# Minibinder variants against an antibiotic biosynthesis monooxygenase

Target, an antibiotic biosynthesis monooxygenase from Pseudomonadota: MTHLIAIAATARAKANRSEELGAAFMALVAPSRAEPGSIVYELHRSTQDADLWMVYEVWASQEAFDAHLATAHLQAFLGRAPELVEGDIDIQPFVPLTRAP

Starting binder, 93 residues: SEEENKYALEVIKYVRNPGGAEEALRWIKEKVEEADREKASAKEVERILRGLFYLRDHFNDNGDMPGARQALQLIVKGYRLLGEAKQREAAAQ

This is the structural model for those sequences.
């Protein structure tokens, strides 16, 4: 049985790089929403910490999320991440309990 | 090929033994860290990623959600390293 996959992807910007990180994340939104199996792809900025960014994602299947990780647009973003992001991007997967497949 | 699957093949050897999946996770985590330190080629990172996907799927198939999550975090780091490697290789051309 195929299950929806929800993702909270969180990244903290390096000092003085938050606007650049936000722009890099914004550039992902349209291409990611165009991917097969993309259901939700929404960029957020923390109201408590201007350096903290989060993308809430919902994918139709594990296969759709895995394909997202391999896309050229995500790989390009991830290759820039070392200059923009402090440490690693944190990925937490969830099962959506109230969203219908 | 054997070269393209070398990390996955090694993970397979690990997981056939009791406690082997946790050992495979520690082993492949070190391979990711080594690839980071040594600025591994895009091809080498892709080989590591194949091993990571196999291990993630193994944890999922066995209901080990903490293991699957740890493998996922390494997969994301692997794709970061892949992006970096591709940038270095493109700049060298």

The site combined a helical part of the target, from Gln62 to Pro82, with strand residues Asp90 to Pro93. The binder faced it with its third and fourth helices. All structures and binding outcomes here were computed, not measured. Each variant was built from and compared with the working design, the best one up to that point.

## 1. Binder positions 53 and 68

The first variant had lysine in place of Phe53, which lay against target Asp66, and glycine in place of Ala68, which had no steady target contact. Predicted binding was improved, and both were kept. Lys53 also rested on Asp66, while binder Tyr79 and Lys86 lost contacts with target Gln75. A positive side chain plausibly suited the acidic neighbor better than an aromatic ring, though neither replacement was tested alone.

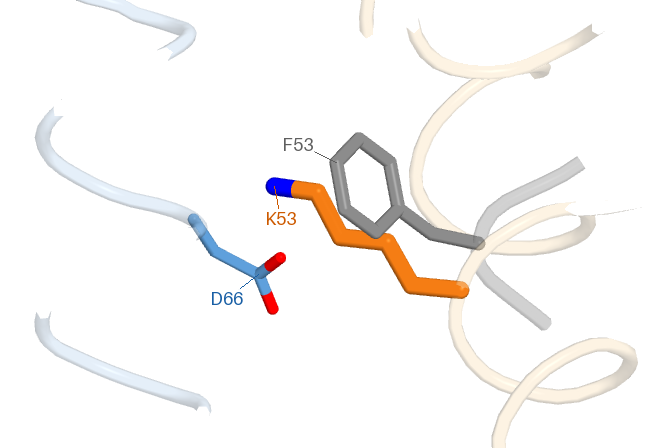
Lysine in place of Phe53 beside target Asp66, with the old side chain gray, the new one orange and target residues blue. These views use one predicted model apiece and draw its polar contacts as dashes; the description keeps to bonds found in a majority of the models.

## 2. Binder positions 56 and 57

Tyrosine went in place of Arg56, which touched target Gln62 and formed a salt bridge with target Asp66, and glutamate in place of Asp57, which made no stable contact. The variant scored far below the working design. Tyr56 hydrogen-bonded to Gln62, and Glu57 found no partner. Losing the salt bridge probably outweighed the new bond.

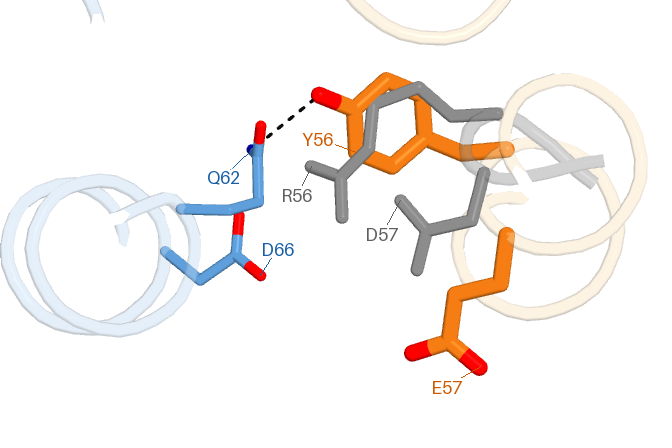
Tyrosine in place of Arg56 and glutamate in place of Asp57, with target Gln62 and Asp66.

## 3. Binder position 53

Glutamate was tried in place of Lys53, the neighbor of target Asp66. This was predicted to be harmful, and lysine stayed. Glu53 held no steady contact, although binder Lys86 regained its hydrogen bond to target Gln75. Repulsion between two carboxylates was the likely cause.

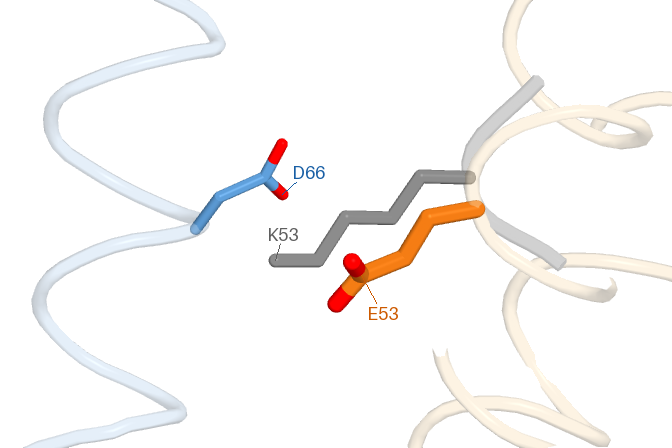
Glutamate in place of Lys53, with target Asp66.

## 4. Binder position 86

This variant carried glutamate in place of Lys86, which only grazed target Gln75. Predicted binding was essentially unchanged, and lysine was retained. Glu86 made equally slight contact, suggesting that charge mattered little at this edge of the interface.

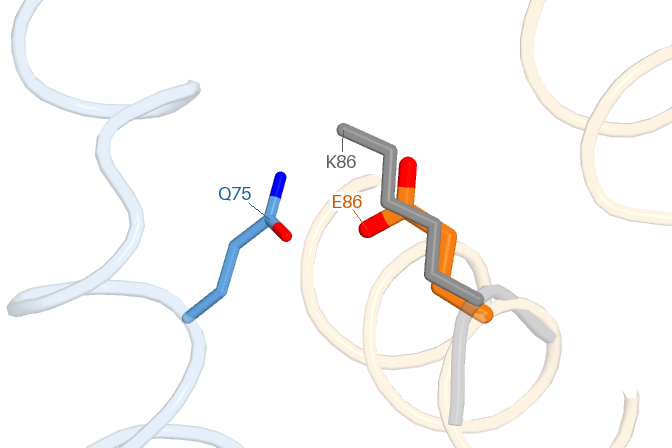
Glutamate in place of Lys86, with target Gln75.

## 5. Binder position 79

Glutamine went in place of Tyr79, which packed against target Leu69 and Ala70. The variant was predicted to bind more tightly and became the working design. Gln79 preserved both contacts and added a hydrogen bond to target Gln75, while binder Arg80 came to rest on target Gly79. The slimmer side chain apparently packed adequately and placed its amide within reach of a polar partner.

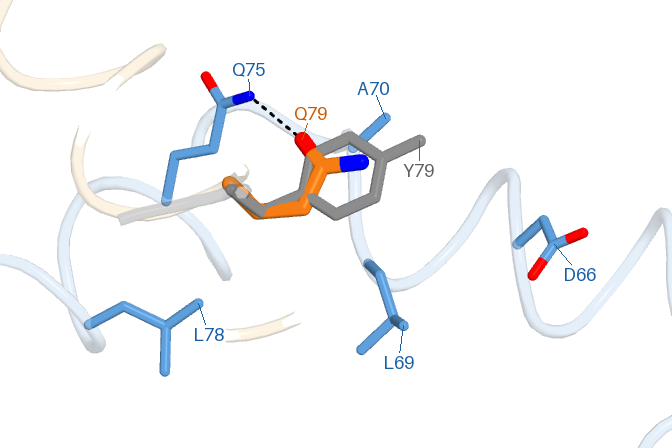
Glutamine in place of Tyr79, with target Asp66, Leu69, Ala70, Gln75 and Leu78.

## 6. Binder positions 56 and 82

Leucine in place of Arg56, the partner of target Gln62 and Asp66, was combined with proline in place of Leu82, which brushed target Gln75. Predicted binding was greatly reduced, and both were discarded. No reliable binding arrangement emerged. Leucine cannot form a salt bridge, and proline disrupts helical hydrogen bonding, so either could have been responsible.

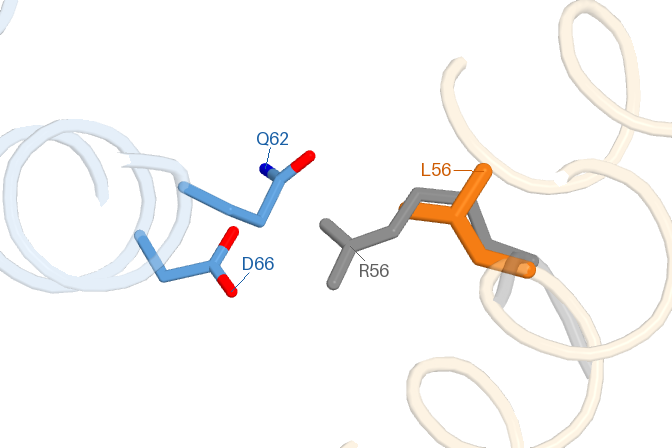
Leucine in place of Arg56 near target Gln62 and Asp66, with the variant superimposed on the earlier design's pose.

## 7. Binder positions 82 and 86

Proline in place of Leu82 came this time with arginine in place of Lys86; both old residues lightly touched target Gln75. The pair was computed to be highly unfavorable. Arg86 hydrogen-bonded to Gln75, but binder Gln79 lost its own bond there, and binder Val76 left target Leu78. Despite contacts gained near target Phe65 and Ile91, the proline may have distorted the fourth helix too much.

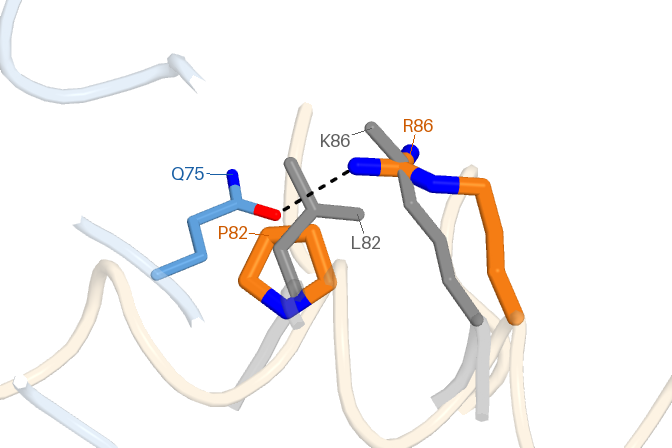
Arginine in place of Lys86 and proline in place of Leu82, with target Gln75.

## 8. Binder positions 69 and 86

Glutamate went in place of Arg69, which formed a salt bridge with target Asp90, and arginine in place of Lys86, at the fringe of target Gln75. This variant scored below the working design. Glu69 merely skimmed target Gln92, and Arg86 made faint contact with target Ala70 and Gln75. Reversing the charge opposite Asp90 was the likelier cause.

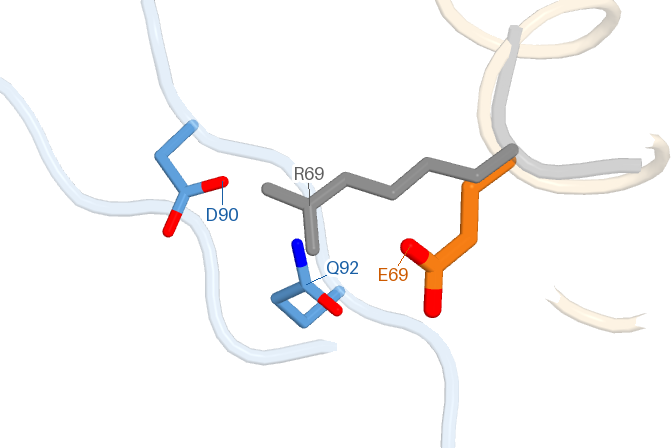
Glutamate in place of Arg69, with target Asp90 and Gln92.

## 9. Binder positions 56 and 72

Glycine in place of Arg56, which engaged target Gln62 and Asp66, accompanied isoleucine in place of Leu72, which sat on target Ile91 and Pro93. Much weaker binding was predicted, so neither was adopted. Ile72 retained both contacts, but Gly56 had none. Binder Lys53 took over the salt bridge, while binder Asp57 ended up near the like-charged Asp66. That repulsion and glycine's poor helix propensity may both have contributed.

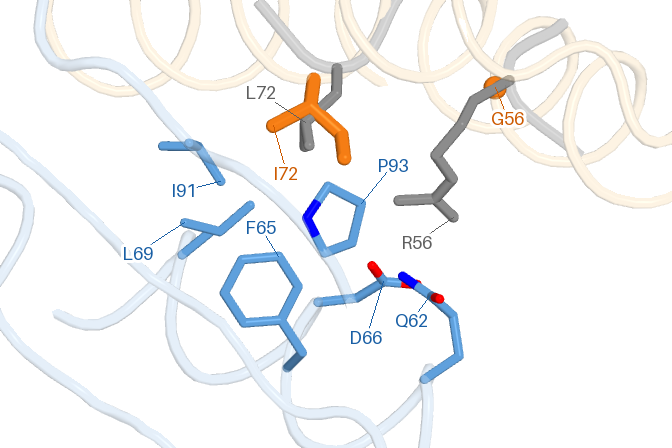
Isoleucine in place of Leu72 and glycine in place of Arg56, with target Gln62, Phe65, Asp66, Leu69, Ile91 and Pro93.

## 10. Binder positions 72 and 86

This variant had methionine in place of Leu72, which covered target Ile91 and Pro93, and arginine in place of Lys86, loosely touching target Gln75. Predicted binding was reduced, and the working design stood. Met72 shifted to target Phe65, and Arg86 hydrogen-bonded to Gln75. These gains seemingly did not repay the hydrophobic packing lost on the strand.

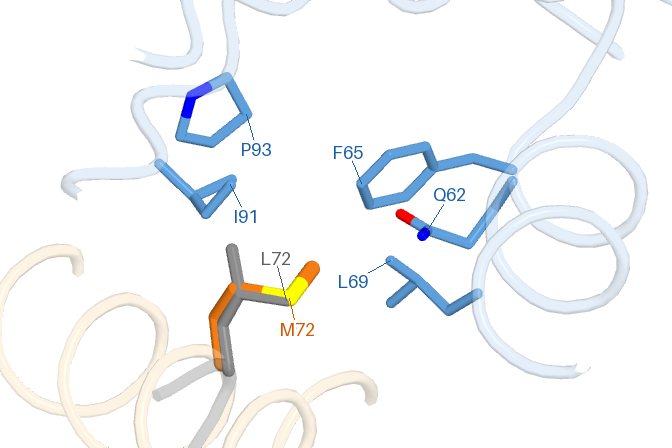
Methionine in place of Leu72, with target Gln62, Phe65, Leu69, Ile91 and Pro93.

## 11. Binder positions 72 and 79

Valine went in place of Leu72, on target Ile91 and Pro93, and lysine in place of Gln79, which contacted target Leu69, Ala70 and Gln75. Together they were predicted to be very harmful and were dropped. The complex could not be modelled with confidence. Valine may have been too short, or lysine's charge unwelcome beside nonpolar residues.

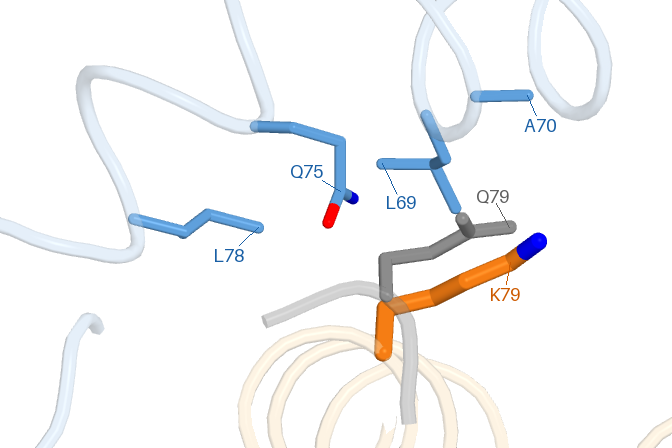
Lysine in place of Gln79, with target Leu69, Ala70, Gln75 and Leu78.

## 12. Binder positions 75 and 86

Valine in place of Ile75, which grazed target Leu69, was paired with asparagine in place of Lys86, which grazed target Gln75. The variant scored far below the working design. Both light contacts persisted, and only binder Arg80's contact with target Gly79 disappeared. The contacts did not explain so large a drop.

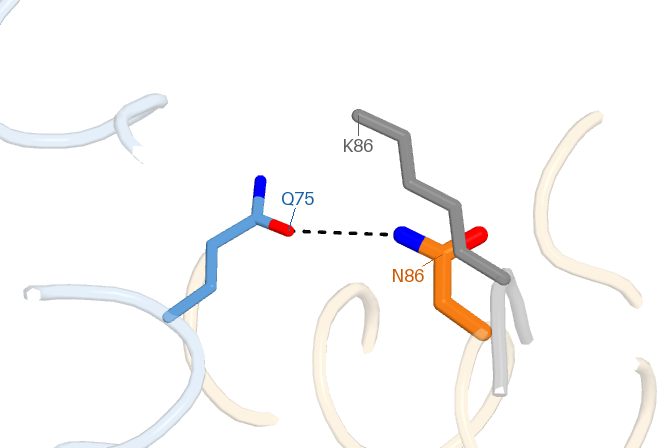
Asparagine in place of Lys86, with target Gln75.

## 13. Binder positions 75 and 80

Glutamate went in place of Ile75, in slight contact with target Leu69, and lysine in place of Arg80, which lay across target Leu78, Gly79 and Pro82. Predicted binding was sharply reduced, and neither was kept. Glu75 had no steady partner, Lys80 reached only Pro82, and binder Arg56 left target Gln62. Lysine's narrower tip probably covered less surface, and glutamate may have suited its nonpolar neighbor poorly.

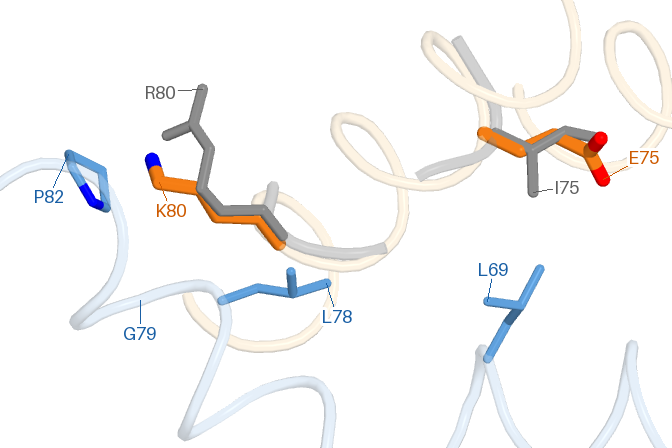
Lysine in place of Arg80 and glutamate in place of Ile75, with target Leu69, Leu78, Gly79 and Pro82.

## 14. Binder positions 76 and 79

Threonine in place of Val76, which touched target Leu78 and Ile91, came with asparagine in place of Gln79, which met target Leu69, Ala70 and Gln75. This variant was predicted to bind more weakly and was set aside. Thr76 kept both contacts, while Asn79 held Leu69 and the Gln75 hydrogen bond but lost Ala70. Shorter reach, or a hydroxyl on a hydrophobic patch, could explain the decline.

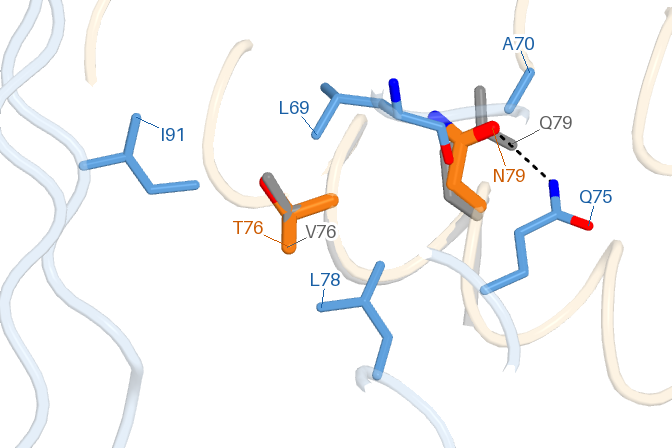
Asparagine in place of Gln79 and threonine in place of Val76, with target Leu69, Ala70, Gln75, Leu78 and Ile91.

## 15. Binder positions 69 and 82

Lysine went in place of Arg69, the salt-bridge partner of target Asp90, and alanine in place of Leu82, which brushed target Gln75. The pair was computed to be favorable and entered the working design. Lys69 preserved the salt bridge, and Ala82 still brushed Gln75. Binder Lys86 hydrogen-bonded to Gln75, while binder Val76 lost target Ile91. Small, helix-favoring alanine may have made room for Lys86, but the two replacements were not separated.

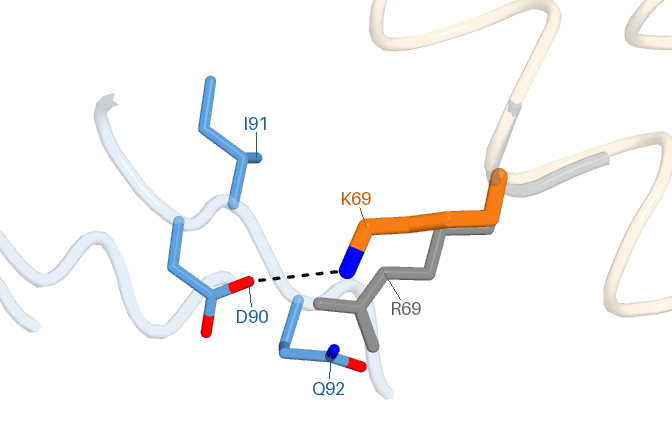
Lysine in place of Arg69, with target Asp90, Ile91 and Gln92.

## 16. Binder position 17

Arginine was tried in place of Asn17, a loop residue without steady target contact. The replacement was predicted to be harmless but brought no gain, so asparagine remained. Arg17 also found no partner, as expected away from the interface.

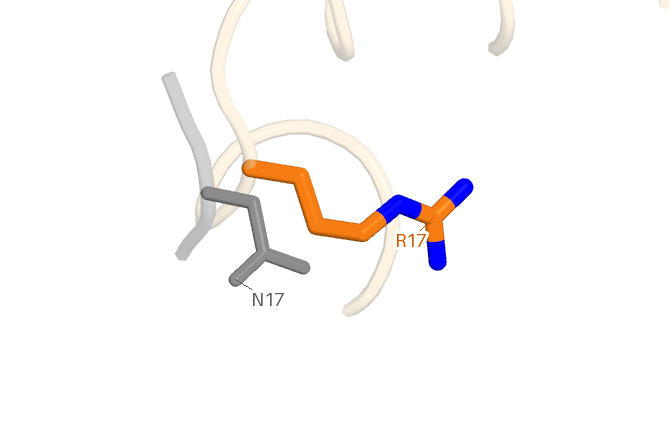
Arginine in place of Asn17, with no target residue near enough to show.

## The final design and what the target favored

Variant 15 was the best overall, scoring far above the start with a confidently predicted interface. It carried Lys53, Gly68, Lys69, Gln79 and Ala82.

Final binder: SEEENKYALEVIKYVRNPGGAEEALRWIKEKVEEADREKASAKEVERILRGLKYLRDHFNDNGDMPGGKQALQLIVKGQRLAGEAKQREAAAQ

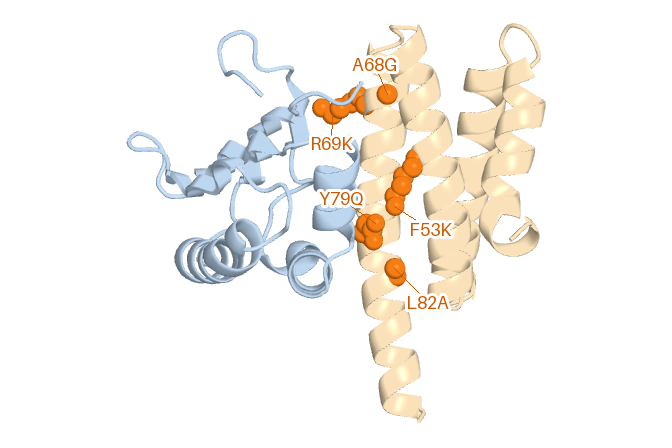
The final complex, with the target pale blue, the binder pale orange and side chains differing from the start as orange spheres.

The predictions favored positive charge opposite both target aspartates: binder Lys53 and Arg56 at Asp66, and binder Lys69 at Asp90. They favored nonpolar packing from binder Leu72 on target Ile91 and Pro93, and from binder Val76 on target Leu78. Binder position 79 did best with glutamine, long enough to touch target Leu69 and Ala70 while hydrogen-bonding to target Gln75. Binder Arg80 supplied broad coverage of target Leu78, Gly79 and Pro82. At the edge, alanine fitted binder position 82, and position 86 tolerated either charge.

The predictions argued against acidic residues facing the aspartates, proline in the fourth helix, and replacing binder Arg56, Leu72, Ile75 or Arg80. Apart from glutamate at position 53, these cautions rested on paired replacements, so individual responsibility remained uncertain.